Engineer: The target is a MarR family EPS-associated transcriptional regulator from Pseudomonadota.

Target sequence: MTPREQAQLRILKNLEDSPGISQRVLAERLGISLGKTNYLLKALLEKGLIKVGNFRRSGSKLGYLYLLTPQGIEQKLSLTRAYLARKEAEYEALRAEIAALHVELSTAADSNAPGEKSIQNPVTKP

Starting antibody Fv, numbered sequentially along each chain: VH: QITLKESGPTLVKPTQTLTLTCTVSGFSLTVYEVHWIRQPPGKALEWLGVIWPDGDTGYNAAFMSRLTITKDNSKNQVVLTMNNMDPVDTATYYCARGDKKSGPFDYWGQGTLVTVSS VL: DIQMTQSPSSLSASVGDRVTITCKASQDIGNMLAWYQQKPGKAPKLLIYDADNRATGVPDRFSGSGYGTDFTFTISSLQPEDIATYFCQQAYQGPYTFGQGTKLEIK

Here is the predicted structure of the unmutated complex.
Amino acid sequence: MTPREQAQLRILKNLEDSPGISQRVLAERLGISLGKTNYLLKALLEKGLIKVGNFRRSGSKLGYLYLLTPQGIEQKLSLTRAYLARKEAEYEALRAEIAALHVELSTAADSNAPGEKSIQNPVTKP
Amino acid sequence: QITLKESGPTLVKPTQTLTLTCTVSGFSLTVYEVHWIRQPPGKALEWLGVIWPDGDTGYNAAFMSRLTITKDNSKNQVVLTMNNMDPVDTATYYCARGDKKSGPFDYWGQGTLVTVSS
Amino acid sequence: DIQMTQSPSSLSASVGDRVTITCKASQDIGNMLAWYQQKPGKAPKLLIYDADNRATGVPDRFSGSGYGTDFTFTISSLQPEDIATYFCQQAYQGPYTFGQGTKLEIK
């Protein structure tokens, strides 16, 4: 999953949760520049993943509202699935590493250290 | 102290490729984006493109078919490559740092004049 | 692309005068407008960002205002060193675009 794809996922999630969010607040939440936030929003608009609506803000002033299109919702879900798959692979790799370390310590304790009574369970998903 | 300096050829023939290097000091290319902007003689500034800290790029659609921006974070260098130069591309070329918070260009290089002529 | 139109294109004023330059965007850009000073043969210098915030080290005689499409830049008391071209830039949407500039001269 590329850094650009991760930024797109975070933008789509933030717009779904906060449609009236300003570009500046969005940039702060993403930890990227205002210029990059603007560029990514324009790219999402051009791809038809979001659209711009107007709404009344406090007083008479119109504001901008970024809304996910049906294609934008599907893209968000697709990126979420890819992110989840990557995180699950990282979890399984870490779980396997921890299990190997537990075996190593149990083998050393059985052969050399008669008094060691540590818990020998690997980390597992309930 | 923050500095940017453009370097490269000052004379290019039509159809040739321009390569300009922006050397930066006083800030990290892993933290700040760098933009390329040009100014034709007596005319308004034109934004060309940007390279962000993560290496992603953005280009002005009017130029994007012939522009490439790259960087080397360890050398503090940003490189503009512009293909198929034409006399209308004669301009002073600037690199500038983008301010993360405000968005406009807070530090500029001195600029380099590139003349495109036969 | 968002077009930025400045007025006037040139201006003559005396030291101590109040100078006003306007900038109009072809669409609503909120407050995301910057003003630059460019002296002959030099790179632009940022003066104002977000329509009304002075950049670090900029004298307080320089100010800006506006929201949406109409913006104003003001020098409250013109100084001899203020001879330059001034221009606006929208920071709302790429490609970033600039006004054509206002050349300021001292009488």

Analyst: Every structure and every effect on binding discussed here is a computational prediction, not a measurement.

Engineer: What happens in the first trial, with VH K100T and VL Q93F?

Analyst: The pair is predicted to be tolerated without improving anything, so the starting design remains the running best. VL Gln93 only grazes target Asn38 and Lys42, whereas phenylalanine rests against both, plus Leu41 and Leu45. VH Thr100 keeps the lysine's contact with target Ser33 but loses its backbone hydrogen bond with Leu34. Elsewhere, contacts form with target Gln23 and Tyr64, while VL Tyr96 loses its hydrogen bond to the target's Gly35 backbone. Gains and losses may cancel.

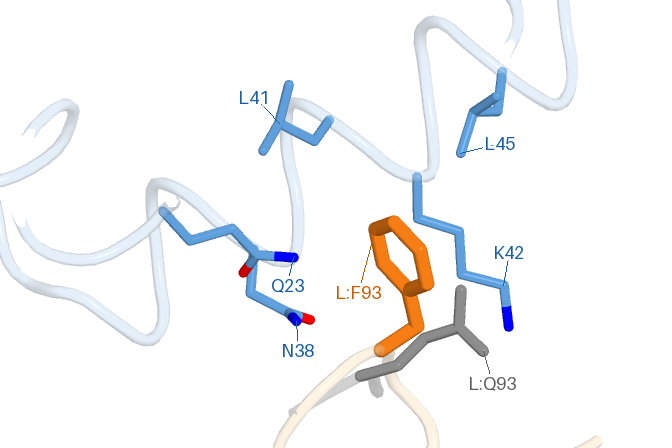
VL Q93F, with the old side chain gray, the new one orange, and target residues including Asn38, Leu41, Lys42 and Leu45 blue. Only one of the repeated predictions is pictured each time, with dashes for its possible hydrogen bonds; the text counts only contacts that most of the models share.

Engineer: How about VH E33Y and S102D with VL Y96G?

Analyst: The modelled interaction gets weaker. Beforehand, VH Glu33 hydrogen-bonds to target Ser33, VL Tyr96 bonds to target Gly35, and VH Ser102 skims target Arg24 and Leu34. Removing those bonding groups may matter, but the variant cannot be placed reliably, so its contacts are unknown.

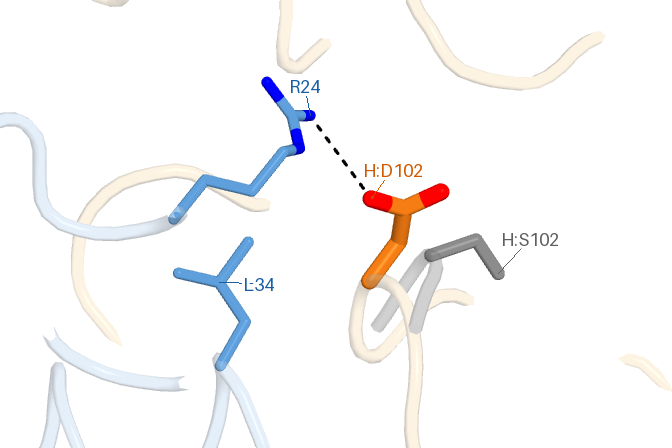
VH S102D beside target Arg24 and Leu34.

Engineer: And VH E33D and K100T with VL M32Y?

Analyst: These are expected to reduce affinity, and no dependable binding arrangement emerges. Aspartate keeps the charge of VH Glu33 but may be too short to reach target Ser33. Tyrosine also puts a rigid ring where flexible VL Met32 lies against target Leu34. Neither effect is isolated.

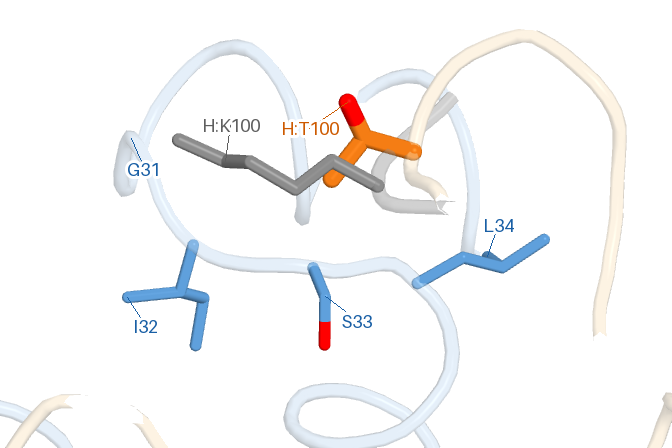
VH K100T laid onto the earlier pose, near target Ile32, Ser33 and Leu34.

Engineer: What do VH G58P and K100S with VL Y96V do?

Analyst: They are predicted to be damaging. Proline restricts the backbone where VH Gly58 brushes target Tyr39, and the other substitutions shorten side chains near target Ser33 and Gly35. The new geometry is too uncertain to assign blame.

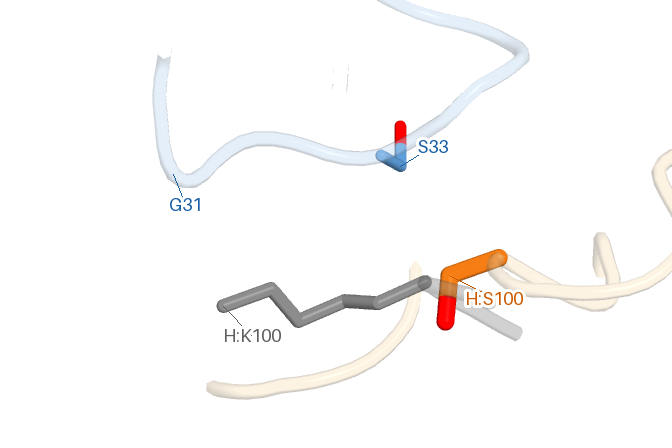
VH K100S with target Gly31 and Ser33.

Engineer: What comes of VL N31D and Q93G?

Analyst: The modelled interaction gets stronger, making this the running best. VL Asn31 has no stable partner, but aspartate forms a salt bridge with target Arg24, plausibly a good match for that positive charge. VL Gly93 retains only a glancing contact with target Asn38. VL Tyr92 gains a hydrogen bond to target Gln23, while the bond from VL Tyr96 to target Gly35 disappears, suggesting it is dispensable.

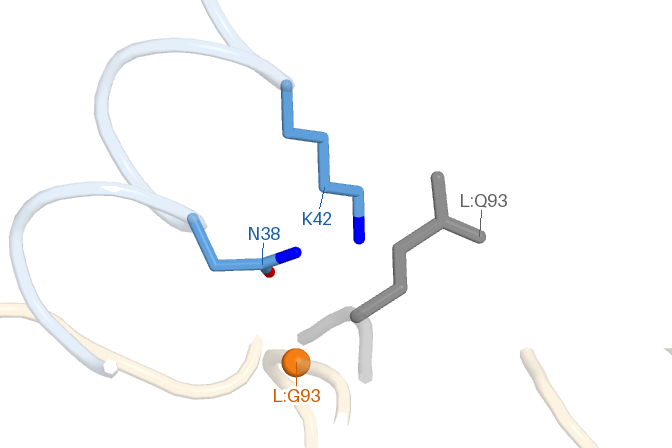
VL Q93G near target Asn38 and Lys42.

Engineer: On that background, what about VH D54F and S102D with VL Y92D?

Analyst: Expected affinity falls sharply. Phenylalanine cannot reproduce the salt bridge from VH Asp54 to target Lys36, and replacing VL Tyr92 removes the side chain that bonds to target Gln23. VH Asp102 also introduces charge where serine skims the target's nonpolar Leu34. Any of these could contribute, since there is no trustworthy pose to inspect.

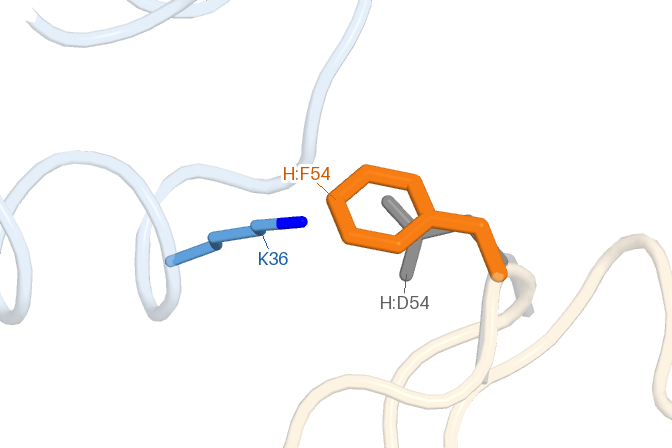
VH D54F superimposed on the earlier pose, beside target Lys36.

Engineer: How does VH D54W fare with VL G94T?

Analyst: The combination is predicted to be very damaging, and its placement is unresolved. Again an aromatic ring replaces an acid paired with target Lys36. VL Gly94 makes backbone hydrogen bonds to target Asn38 and Lys42, and branched threonine might distort that part of the loop.

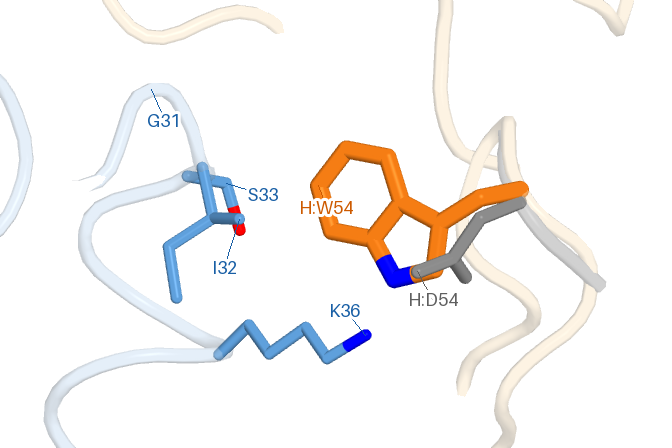
VH D54W overlaid on the earlier pose, with target Ile32, Ser33 and Lys36.

Engineer: What about VH Y59F and VL M32Q?

Analyst: They are expected to enhance affinity, and both join the running best. VH Phe59 brushes target Tyr39 just as tyrosine does, and VL Gln32 takes over methionine's contact with target Leu34. These similar contacts do not explain the gain.

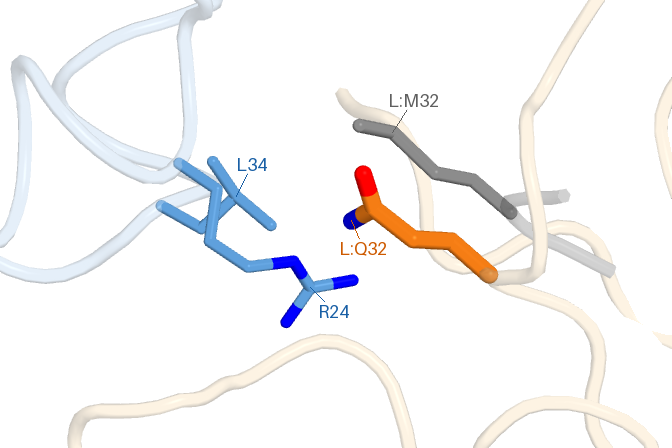
VL M32Q next to target Arg24 and Leu34.

Engineer: What follows from VH V31S and the reversal F59Y?

Analyst: The modelled interaction weakens, so VH Phe59 stays. Neither valine nor serine at VH position 31 holds a lasting target contact, and the restored tyrosine actually gains a backbone hydrogen bond to target Tyr39. The contacts leave the decline unexplained.

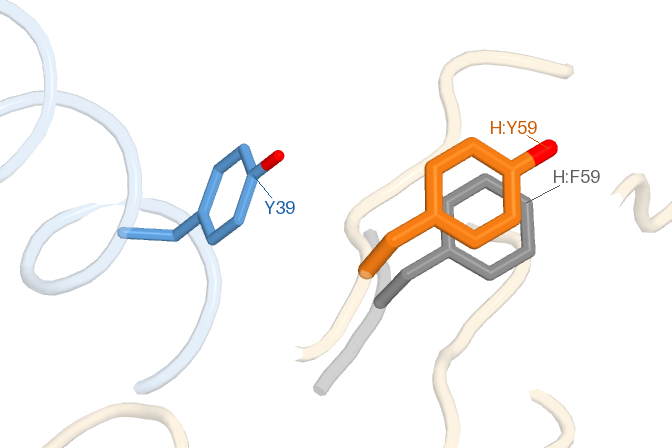
VH F59Y alongside target Tyr39.

Engineer: And VH D54Y and G58W with VL D28W?

Analyst: This set is expected to reduce affinity, and the antibody docks differently. VH Tyr54 meets target Val25 in place of the salt bridge to Lys36. VH position 58 leaves target Tyr39 for Phe55, Gly63, Tyr64 and Leu65, while VL position 28 moves from target Leu62 to Thr69 and Pro70. The new aromatic packing apparently fails to compensate for the arrangement it displaces.

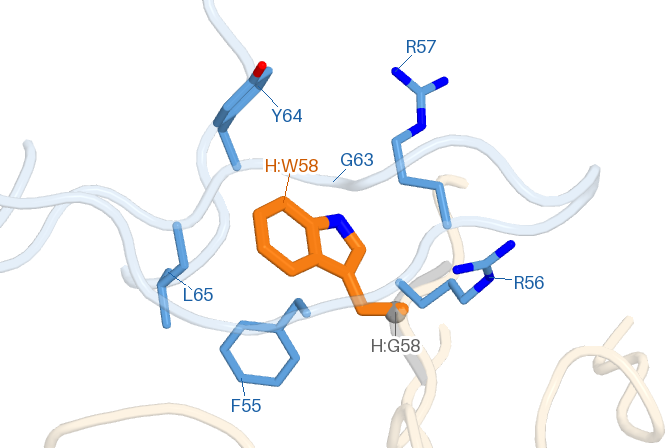
VH G58W, with the old binder laid onto the new pose, near target Phe55, Gly63, Tyr64 and Leu65.

Engineer: What happens with VH K100T and VL D31N?

Analyst: The modelled interaction gets much weaker, with no reliable pose. In the running best, VH Lys100 lies against target Ile32 and VL Asp31 pairs with target Arg24. Neutral asparagine cannot keep that salt bridge, a plausible cause, although the threonine may contribute too.

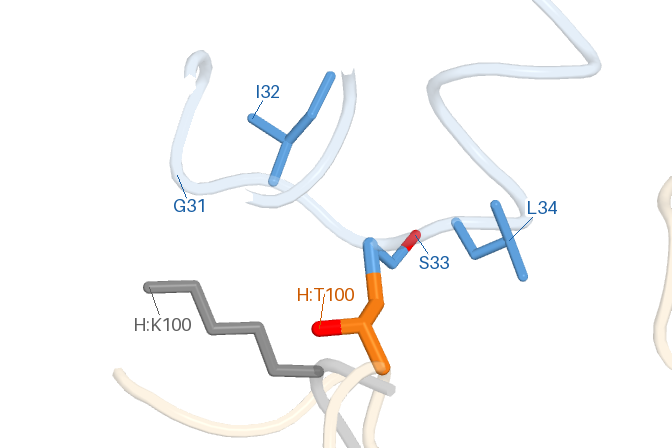
VH K100T among target Gly31, Ile32, Ser33 and Leu34.

Engineer: How do VH D56W and K100V turn out?

Analyst: A large loss of affinity is predicted. VH Asp56 forms salt bridges with target Arg4 and Lys36, which tryptophan cannot do, and valine shortens the side chain beside target Ile32. Lost charge pairing is a reasonable suspect, but the variant's position on the target is uncertain.

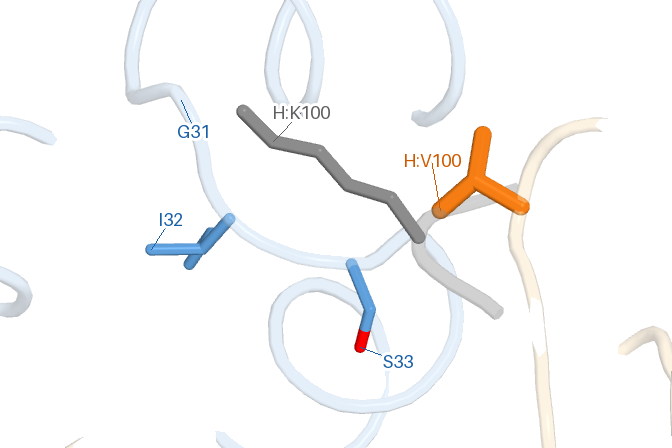
VH K100V placed on the earlier pose, near target Gly31, Ile32 and Ser33.

Engineer: What about VH G55D and K100T with VL A91Y?

Analyst: Together they are predicted to be damaging, and none is kept. VH Asp55, like the glycine, finds no steady partner. VH Thr100 trades packing against target Ile32 for faint contact with Ser33 and Leu34. VL Tyr91 adds a backbone hydrogen bond to target Asn38, which alanine lacks, and packing appears elsewhere at target Gly35 and Tyr64. The VH substitutions may cost more than these contacts return.

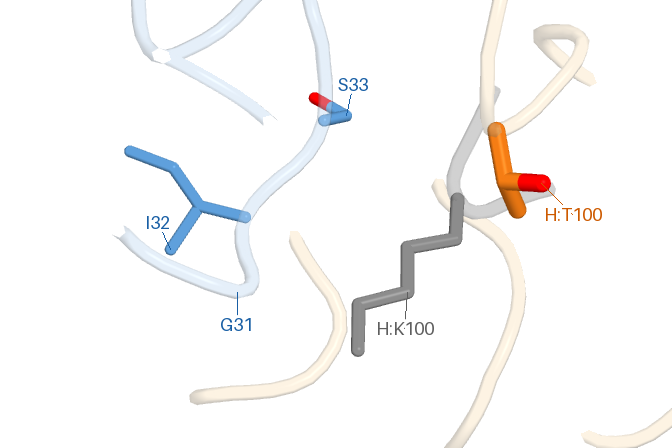
VH K100T beside target Gly31, Ile32 and Ser33.

Engineer: And VL G30D, A91Y and P95A?

Analyst: These are predicted to be highly advantageous, giving a new running best. Where alanine has no stable contact, VL Tyr91 now nestles against target Leu34 as well as making the backbone bond to Asn38. VL position 30 still lacks a partner, and position 95 still only grazes target Lys42. Elsewhere, VH Trp47 meets target Tyr39, and VL Gln32 and the VL Tyr92 backbone bond to target Gln23. Covering a nonpolar leucine with a ring probably helps, but A91Y also appears in the previous, weaker variant, so its companions seem to matter.

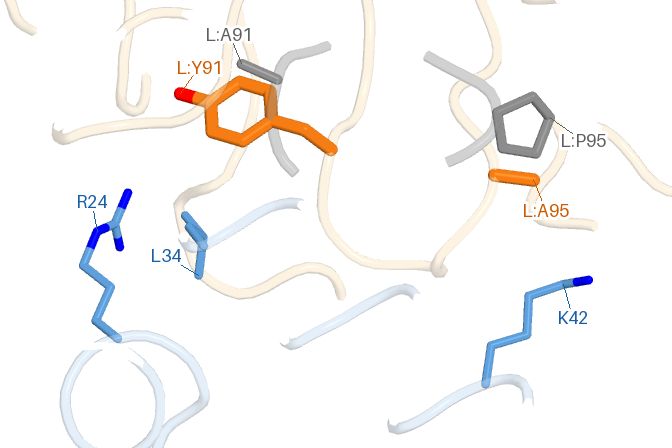
VL A91Y and P95A with target Arg24, Leu34 and Lys42.

Engineer: What do VH W52E and VL Y92T do?

Analyst: They are expected to reduce affinity greatly, so neither is carried forward. VH Trp52 lies against target Lys36 and Tyr39, while VL Tyr92 engages target Gln23 and hydrogen-bonds to Tyr66. Without these rings, no convincing complex is predicted. An acid near lysine might look attractive, but smaller polar side chains probably cannot replace the aromatic surfaces.

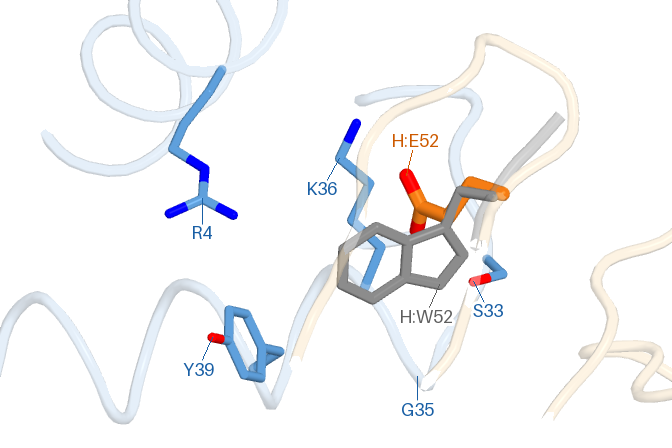
VH W52E laid onto the earlier pose, with target residues including Arg4, Lys36 and Tyr39.

Engineer: Which design comes out best overall?

Analyst: The one carrying VH Y59F and VL G30D, N31D, M32Q, A91Y, Q93G and P95A. Its modelled interaction is far stronger than the starting design's, though confidence in the interface is moderate.

Final sequence: VH: QITLKESGPTLVKPTQTLTLTCTVSGFSLTVYEVHWIRQPPGKALEWLGVIWPDGDTGFNAAFMSRLTITKDNSKNQVVLTMNNMDPVDTATYYCARGDKKSGPFDYWGQGTLVTVSS VL: DIQMTQSPSSLSASVGDRVTITCKASQDIDDQLAWYQQKPGKAPKLLIYDADNRATGVPDRFSGSGYGTDFTFTISSLQPEDIATYFCQQYYGGAYTFGQGTKLEIK

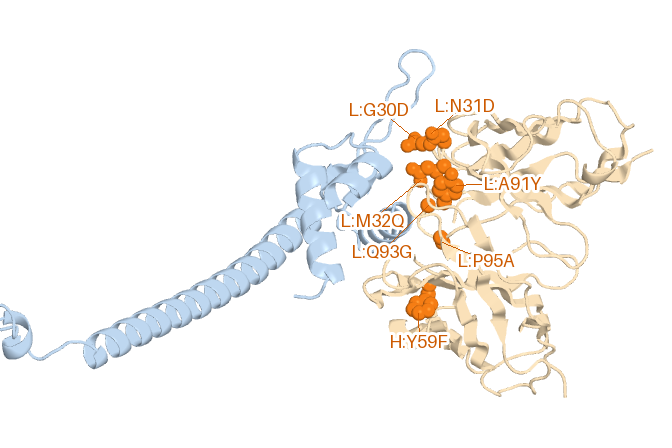
The whole final complex, with the target pale blue, the binder pale orange, and side chains that differ from the start as orange spheres.

Engineer: So what does this target want from a binder?

Analyst: The predictions favor acids facing its basic residues: VH Asp54 at target Lys36, VH Asp56 at target Arg4 and Lys36, and VL Asp31 and Asp50 at target Arg24. They also favor aromatic packing, with VH Trp47 and Trp52 at target Tyr39, VL Tyr91 at target Leu34, and VL Tyr92 at target Gln23. Hydrogen bonds complete the fit, from VH Glu33 to target Ser33, VL Gln32 to target Gln23, and the VL Gly94 backbone to target Asn38.

Because the substitutions come in groups, individual roles remain inferences. With that limit, the predictions argue against swapping the salt-bridging acids for aromatic or neutral residues, stripping the rings from VH Trp52 and VL Tyr92, or adding bulk at VH Gly58 and VL Gly94.